Side-chain substitutions in a nanobody against a bacterial nucleotidyltransferase

The target is a bacterial nucleotidyltransferase, or possibly one domain of it, and the binder is a 118-residue nanobody. All structures and binding effects here are computed, and none has been measured.

Target sequence: MERIPVDRLVEICRAHGTKSVALFGSVVRGDAGPDSDIDVLVEFGRPVGLLALVRLERELSEAMGRDVDLLTSDAISPHLRDEILRSRQVVYEATG

Starting nanobody: QVQLQESGGGLVQAGGSLRLSCAASGYTYSINIMGWYRQAPGKEREFVAAIAYNGNAGYADSVKGRFTISRDNAKNTVYLQMNSLKPEDTAVYYCAAGLSARRLGDYWGQGTQVTVSS

This is the structural model for those sequences.
């Protein structure tokens, strides 16, 4: 995967209780530049408040040195969801 | 292009209630999160509340328990129910929208004045 330290990204997400992590957008297609946003889709094993998502998003951005857009599948509008699910690459999934 | 239009502001006595509305129009496919910020004279714009497409909401500590954010996805409209209003809630309230929490504020409304008098 491009210049993204996926192991570090997954490590941070797991520390926040995520059960799956996927990348999508230009990073997955391999045409991202060094300053391109990192689009991340996560799932949690329990309900998570919106402010907790904001904290995780900020922590990821700081760790990656690039802007991270953090989404959850249940919070995505239907129009956007189909495109993201079609293009995503899962990089971590808990086995339960 | 997305346009945001606020309504519902006004003058109210302390302890009273107001309900703000913000309707989004245009290319709304790029919007997942909507919310409210406010700005009092001489202060920086501050976060009030936000809500994701699925109804997951977050609030600033100063309004928690008094304000409720909700949304009607069919109308692309977000609401802010403000109860137990205090003079320190006086501000221009701005609707905001974007793809993600970091992108909240990619689109802004023009603002609606809320004035709470003693």
């Amino acid at each position: 995967m491009e210049r993204i330290p996926v192991d570090r990204l997954v490590e941070i997400c797991r520390a926040h209780g995520t059960k799956s992590v996927a990348l999508f957008g230009s990073v997955v297609r391999g045409d991202a530049g060094p300053d391109s946003d990192i689009d991340v889709l996560v799932e949690f094993g329990r309900p998570v408040g919106l402010l907790a998502l904001v904290r995780l998003e900020r922590e990821l951005s700081e760790a990656m040195g690039r802007d991270v857009d953090l989404l959850t599948s249940d919070a995505i509008s239907p129009h956007l969801r189909d495109e993201i699910l079609r293009s995503r690459q899962v990089v971590y999934e808990a086995t339960g | 292009q997305v346009q945001l239009q606020e309504s519902g502001g006004g003058l109210v006595q302390a302890g009273g209630s107001l309900r703000l509305s913000c309707a989004a129009s245009g290319y709304t496919y790029s919007i997942n999160i909507m919310g409210w910020y406010r700005q009092a004279p001489g202060k920086e714009r501050e976060f009030v509340a936000a809500i994701a497409y699925n109804g997951n909401a977050g609030y600033a500590d100063s309004v928690k328990g008094r304000f409720t954010i909700s949304r009607d996805n069919a109308k692309n409209t977000v609401y802010l129910q403000m109860n137990s209003l205090k003079p320190e809630d006086t501000a221009v309230y701005y609707c905001a929208a974007g793809l993600s929490a970091r992108r909240l504020g990619d689109y802004w409304g023009q603002g609606t004045q809320v004035t709470v008098s003693s």

Residues are numbered sequentially along each chain, without an antibody numbering scheme. In CDR1, Y29 rests on target H79, N32 hydrogen-bonds to the backbone of target S77, and I33 touches target L50. In CDR2, Y53 lies along target A75 to P78, N54 hydrogen-bonds to target D74, and N56 to the backbone of target V48 and L50. CDR3 faces an acidic patch on the target: S100 hydrogen-bonds to D69, R102 forms salt bridges with D37, D67 and D69, and R103 with D37 and D69.

Each mutant is made from, and compared with, the best design so far, called the parent. Substitutions are always in the nanobody.

What happens when CDR3 takes L99→F and R102→N together?

Prediction: The mutant scores far above the starting design and becomes the parent. L99 only grazes target L71 and L80, whereas the larger, flat phenylalanine lies against target F24, D69 and L71, plausibly filling that surface better. N102 gives up the arginine's salt bridges, keeps its hydrogen bonds to target E57 and V68, and adds one to target S61. Y29 also gains a backbone hydrogen bond to target S77. This mutant alone cannot divide the credit.

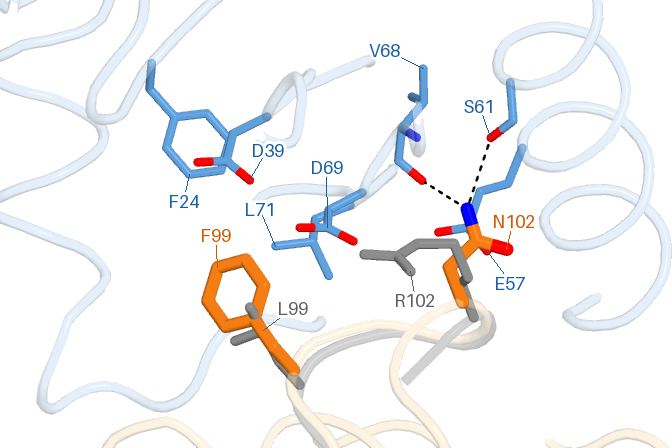
L99→F and R102→N near target F24, E57, S61 and L71, with old side chains gray, new ones orange and target residues blue. The close-ups each come from a single predicted structure, whose polar contacts are dashed; the description keeps to bonds found in a majority of the models.

How does Y53→G in CDR2 compare with the parent?

Prediction: Predicted affinity decreases sharply. The tyrosine covers target A75, I76, S77 and P78, while glycine scarcely reaches A75. A101 also loses contact with target V54. The ring's broad packing appears to be an important support.

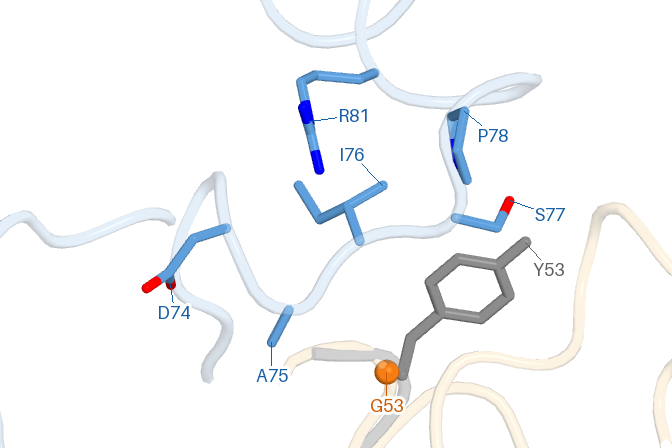
Y53→G beside target A75, I76, S77 and P78.

What follows from Y29→F in CDR1 with Y53→K, N54→Q and G58→T in CDR2?

Prediction: The mutant is far inferior by the score. No reliable pose emerges, so its contacts are unknown. In the parent, Y29, Y53 and N54 hold the target between D74 and H79, and G58 skims target L50 and L51. Losing the Y53 ring is a reasonable suspect, but any of the substitutions could contribute.

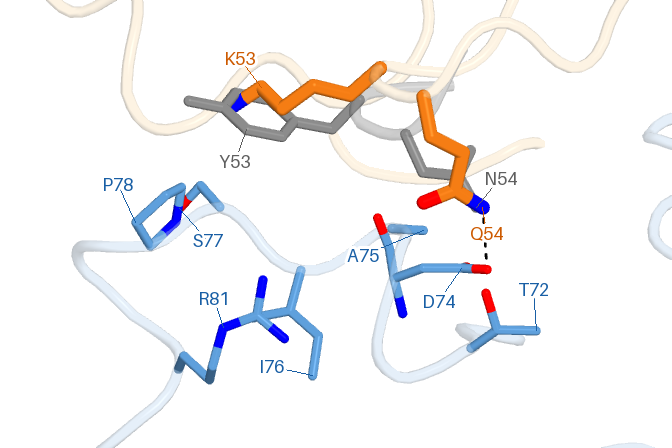
Y53→K and N54→Q with target D74 through P78.

Does it matter which positive residue CDR3 carries, as in R103→K?

Prediction: Lysine scores above arginine and is carried forward. In the parent, R103 still touches target D69 but forms a salt bridge only with D37. K103 pairs with both, suggesting that its compact charged tip fits these carboxylates better.

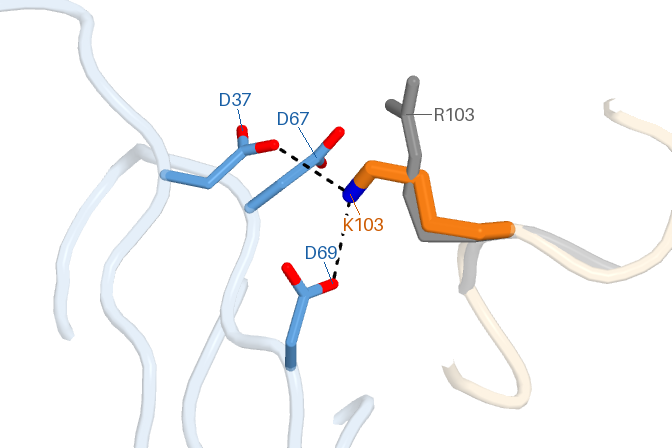
R103→K near target D37, D67 and D69.

What is the effect of N56→W in CDR2 with K103→Y in CDR3?

Prediction: The pair is predicted to destabilize the complex strongly. Tryptophan spreads over target V48, G49, L50, L53 and T72, but loses the hydrogen bond to the L50 backbone. Neutral Y103 hydrogen-bonds to target D37 in place of the salt bridges. Elsewhere, S100 gains a hydrogen bond to target E57 and N54 loses its bond to target D74. The extra packing apparently cannot offset the lost polar contacts.

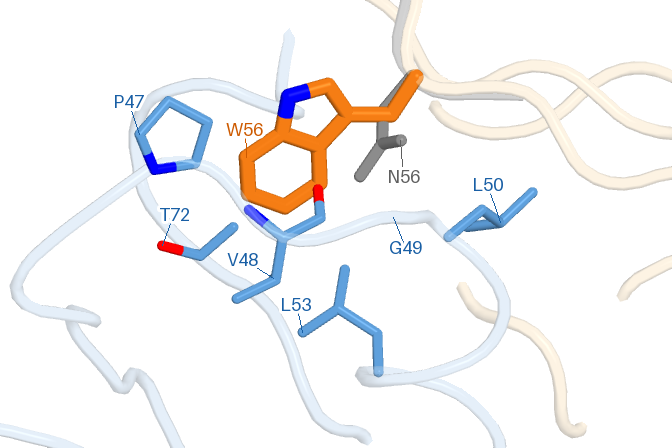
N56→W beside target V48, G49, L50, L53 and T72.

How does the complex respond to N32→S in CDR1?

Prediction: The score is essentially unchanged, and the parent stays. Asparagine hydrogen-bonds to the backbone of target S77, and the shorter serine to that of A75. The exchange seems to be an even one.

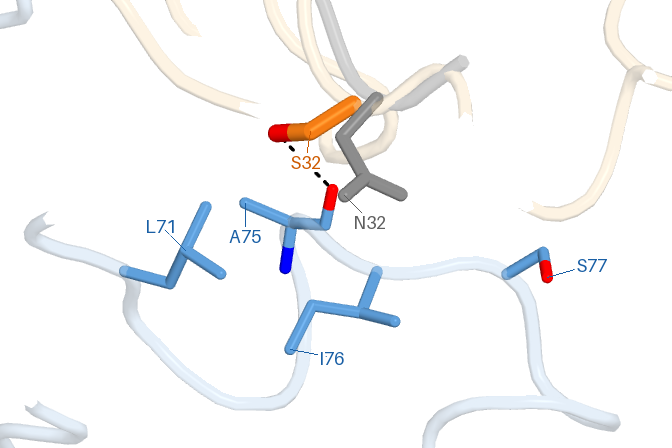
N32→S near target A75, I76 and S77.

What comes of A52→G in CDR2 with K103→S in CDR3?

Prediction: The mutant scores far below the parent. A52 has only slight contact with target L50 and A75, and glycine retains just a trace with L50. Serine, short and uncharged, forfeits the salt bridges to target D37 and D69. That looks like the larger loss, although glycine may also loosen CDR2.

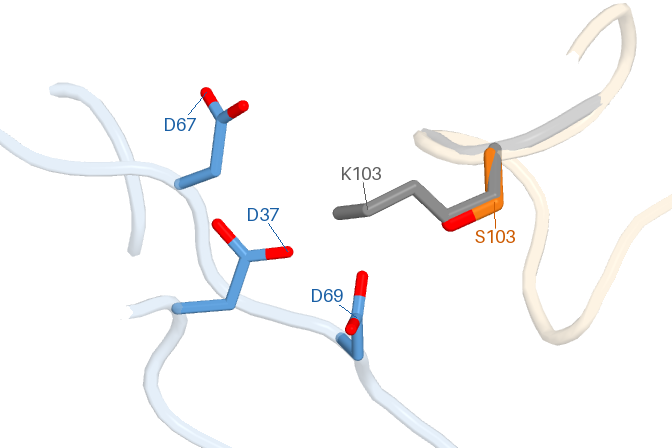
K103→S near target D37, D67 and D69.

What does F99→L do by itself in CDR3?

Prediction: A large decrease in predicted affinity follows. Leucine keeps contact with target L71 but leaves F24 and D69. Y29 loses its hydrogen bond to target S77 and Y53 its contact with target A75, while S100 gains a bond to target E57. This isolates phenylalanine as valuable, perhaps partly because it helps seat the other loops.

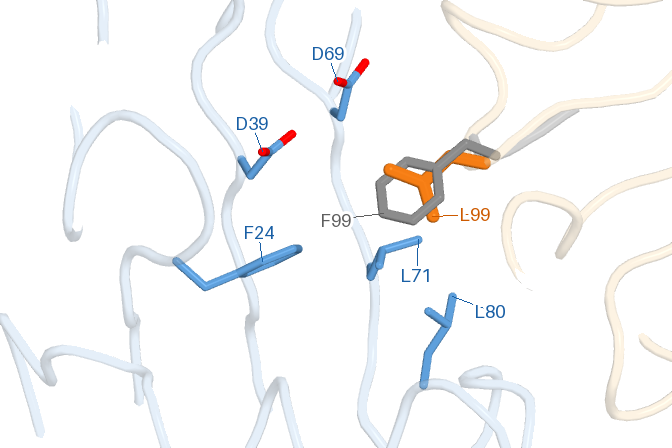
F99→L near target F24, D69, L71 and L80.

Where does I51→P, at the start of CDR2, leave the design?

Prediction: It is far inferior by the score, and the model cannot place it with confidence. I51 only brushes target L50, so the contacts do not explain the result. Proline lacks a backbone NH and may disrupt the strand leading into the loop.

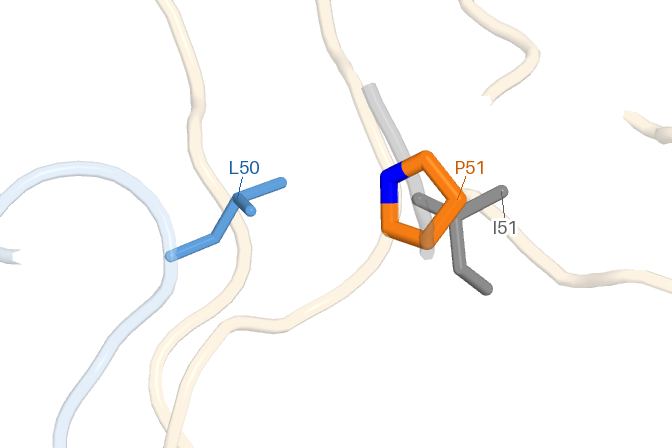
I51→P near target L50, with the mutant laid onto the parent's pose.

How do Y29→H and I33→Y in CDR1 fare with Y53→W and N56→R in CDR2?

Prediction: Together they are predicted to destabilize the complex greatly. H29, Y33 and W53 keep their predecessors' contacts. R56 gains a hydrogen bond to target T72 and a salt bridge with D74, but leaves G49 and L50. Contacts also disappear between N54 and target A75, A101 and target V54, and N102 and target S61. The bulkier residues may shift the binder, though no single cause is established.

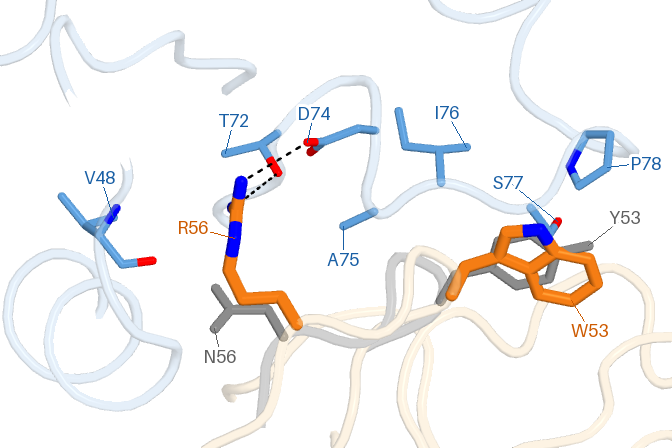
Y53→W and N56→R near target V48, T72 and D74 through P78.

What results from N54→Y in CDR2?

Prediction: The mutant scores below the parent. Asparagine hydrogen-bonds to target D74 and nestles against D74 and A75. Tyrosine still touches D74, but bonds to it backbone to backbone, and A52 takes up the packing on target A75. The small amide probably suits this spot better than a ring.

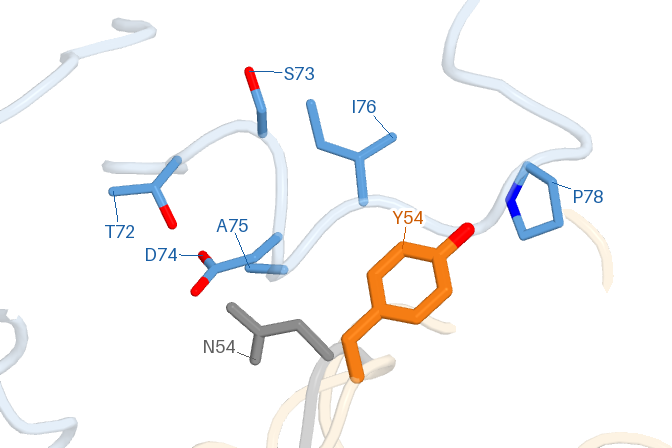
N54→Y beside target D74 and A75.

With K103 in place, how do F99→L and N102→R in CDR3 compare?

Prediction: Predicted affinity decreases steeply. Arginine recovers its salt bridges with target D37, D67 and D69 but lacks the bond to S61, and leucine barely reaches target L71 and L80. The salt bridges evidently do not rescue the loss of phenylalanine. Since F99→L is very costly alone, this does not show that asparagine beats arginine.

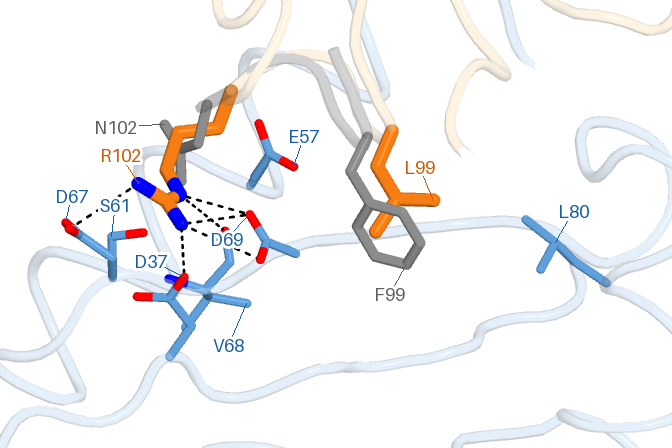
F99→L and N102→R near target D37, E57, D67, D69 and L80.

What happens with I51→L in CDR2 and S100→G in CDR3?

Prediction: The mutant scores far below the parent and yields no trustworthy pose. I51 has little target contact, whereas S100 sits against target D69 and hydrogen-bonds to it. Glycine removes the hydroxyl and adds flexibility, a plausible cost, but leucine could also disturb CDR2.

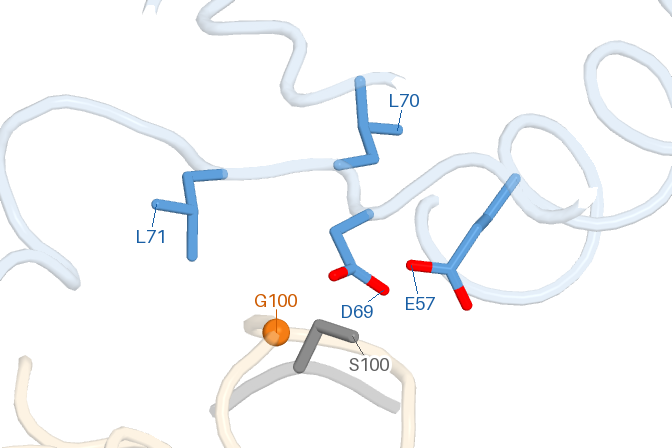
S100→G with target E57, D69, L70 and L71.

What is the outcome of A101→K in CDR3?

Prediction: It is far inferior by the score, with no dependable binding arrangement. Alanine fits against V54 on a target helix. Although target E57 is nearby, a long, charged side chain probably cannot be accommodated on this largely hydrophobic surface.

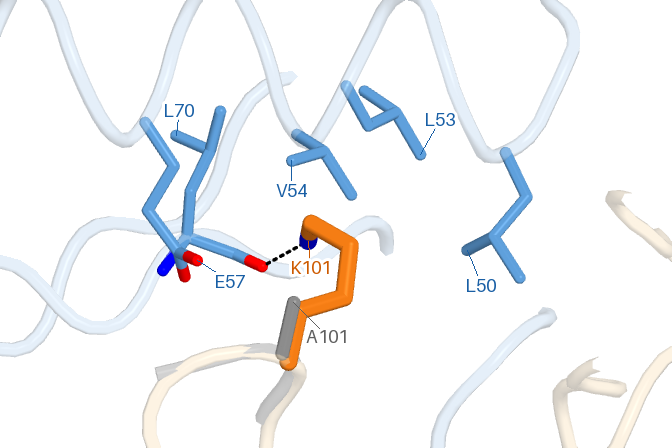
A101→K near target L50, L53, V54 and E57.

How does CDR3 respond to S100→G with N102→L?

Prediction: The pair is predicted to destabilize the complex severely. Glycine loses the hydrogen bond to target D69. Leucine lies against target V54, E57 and R58 and keeps the backbone bond to E57, but cannot make asparagine's bonds to target S61 and V68. A101 also leaves target V54, and K103 loses its salt bridge with target D69. These polar contacts may help position the whole loop.

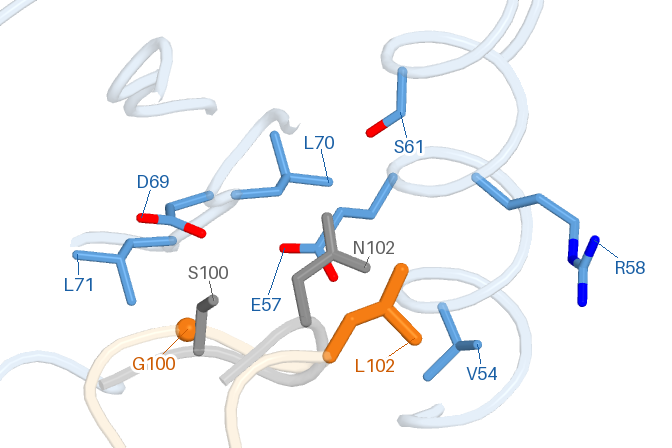
S100→G and N102→L near target V54, E57, R58, S61 and D69.

What follows from Y29→D and N32→S in CDR1, A52→L in CDR2 and A101→P in CDR3?

Prediction: The combination is predicted to stabilize the complex and becomes the parent. CDR1 gives up contact: D29 keeps the backbone bond to target S77 but leaves H79, and S32 merely grazes target L71 and A75. However, L52 packs against target L50 and A75, which alanine hardly reached. P101 touches target E57 as well as V54, and S100 now meets target L71. Better filling and a stiffer CDR3 are plausible reasons, but neither is isolated.

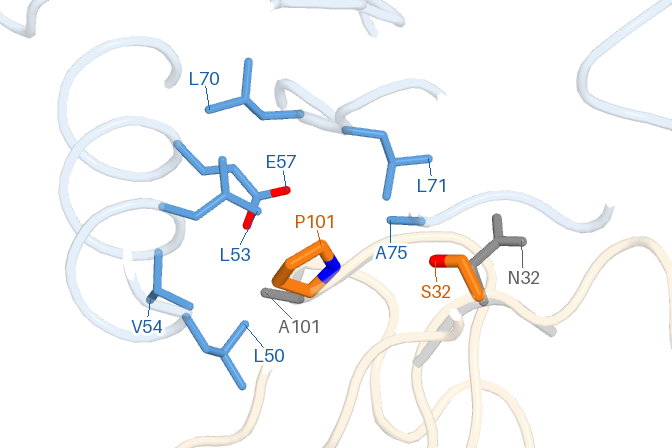
A101→P and N32→S near target V54, E57, L71 and A75.

What do L52→I and G58→F do in CDR2?

Prediction: The mutant scores far below the parent, and its pose is uncertain. L52 rests on target L50 and A75, while G58 lies just within reach of L50. Isoleucine branches closer to the backbone and phenylalanine adds considerable bulk, so either might crowd this region.

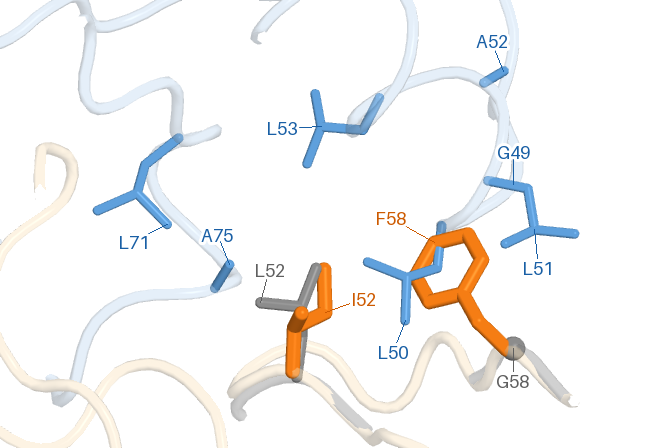
L52→I and G58→F near target L50, L51 and A75, with the mutant laid onto the parent's pose.

The best design overall carries Y29→D, N32→S, A52→L, L99→F, A101→P, R102→N and R103→K. It scores far above the starting nanobody, and its interface is predicted with confidence.

Final nanobody: QVQLQESGGGLVQAGGSLRLSCAASGYTDSISIMGWYRQAPGKEREFVAAILYNGNAGYADSVKGRFTISRDNAKNTVYLQMNSLKPEDTAVYYCAAGFSPNKLGDYWGQGTQVTVSS

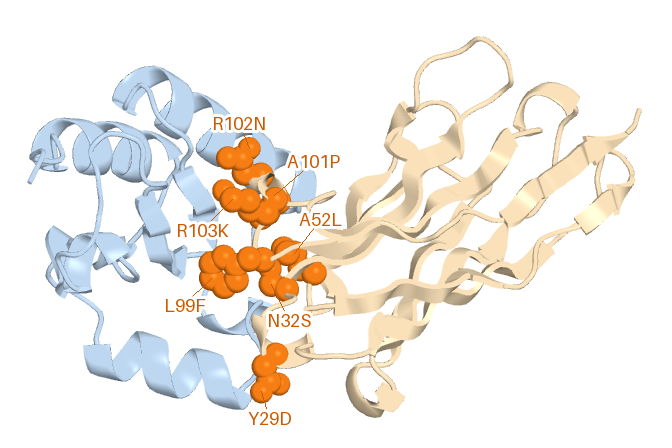
The final complex, with the target pale blue, the nanobody pale orange and side chains that differ from the start as orange spheres.

For this target, the predictions favor an interface carried by CDR2 and CDR3. Single substitutions give the clearest support for phenylalanine at 99 against target F24 and L71, a ring at 53 over target A75 to P78, lysine at 103 beside target D37 and D69, and asparagine at 54 beside target D74. With less direct evidence, they favor hydrogen-bonding residues at 56, 100 and 102, leucine at 52 against target L50, and compact, nonpolar alanine or proline at 101 against target V54. CDR1 appears more tolerant at 29 and 32.

The predictions argue against proline at 51, glycine at 53, tyrosine at 54, leucine at 99 and lysine at 101. Combinations that remove the charge at 103 or the hydroxyl at 100, or enlarge 56 or 58, also fare poorly, even when they add new contacts.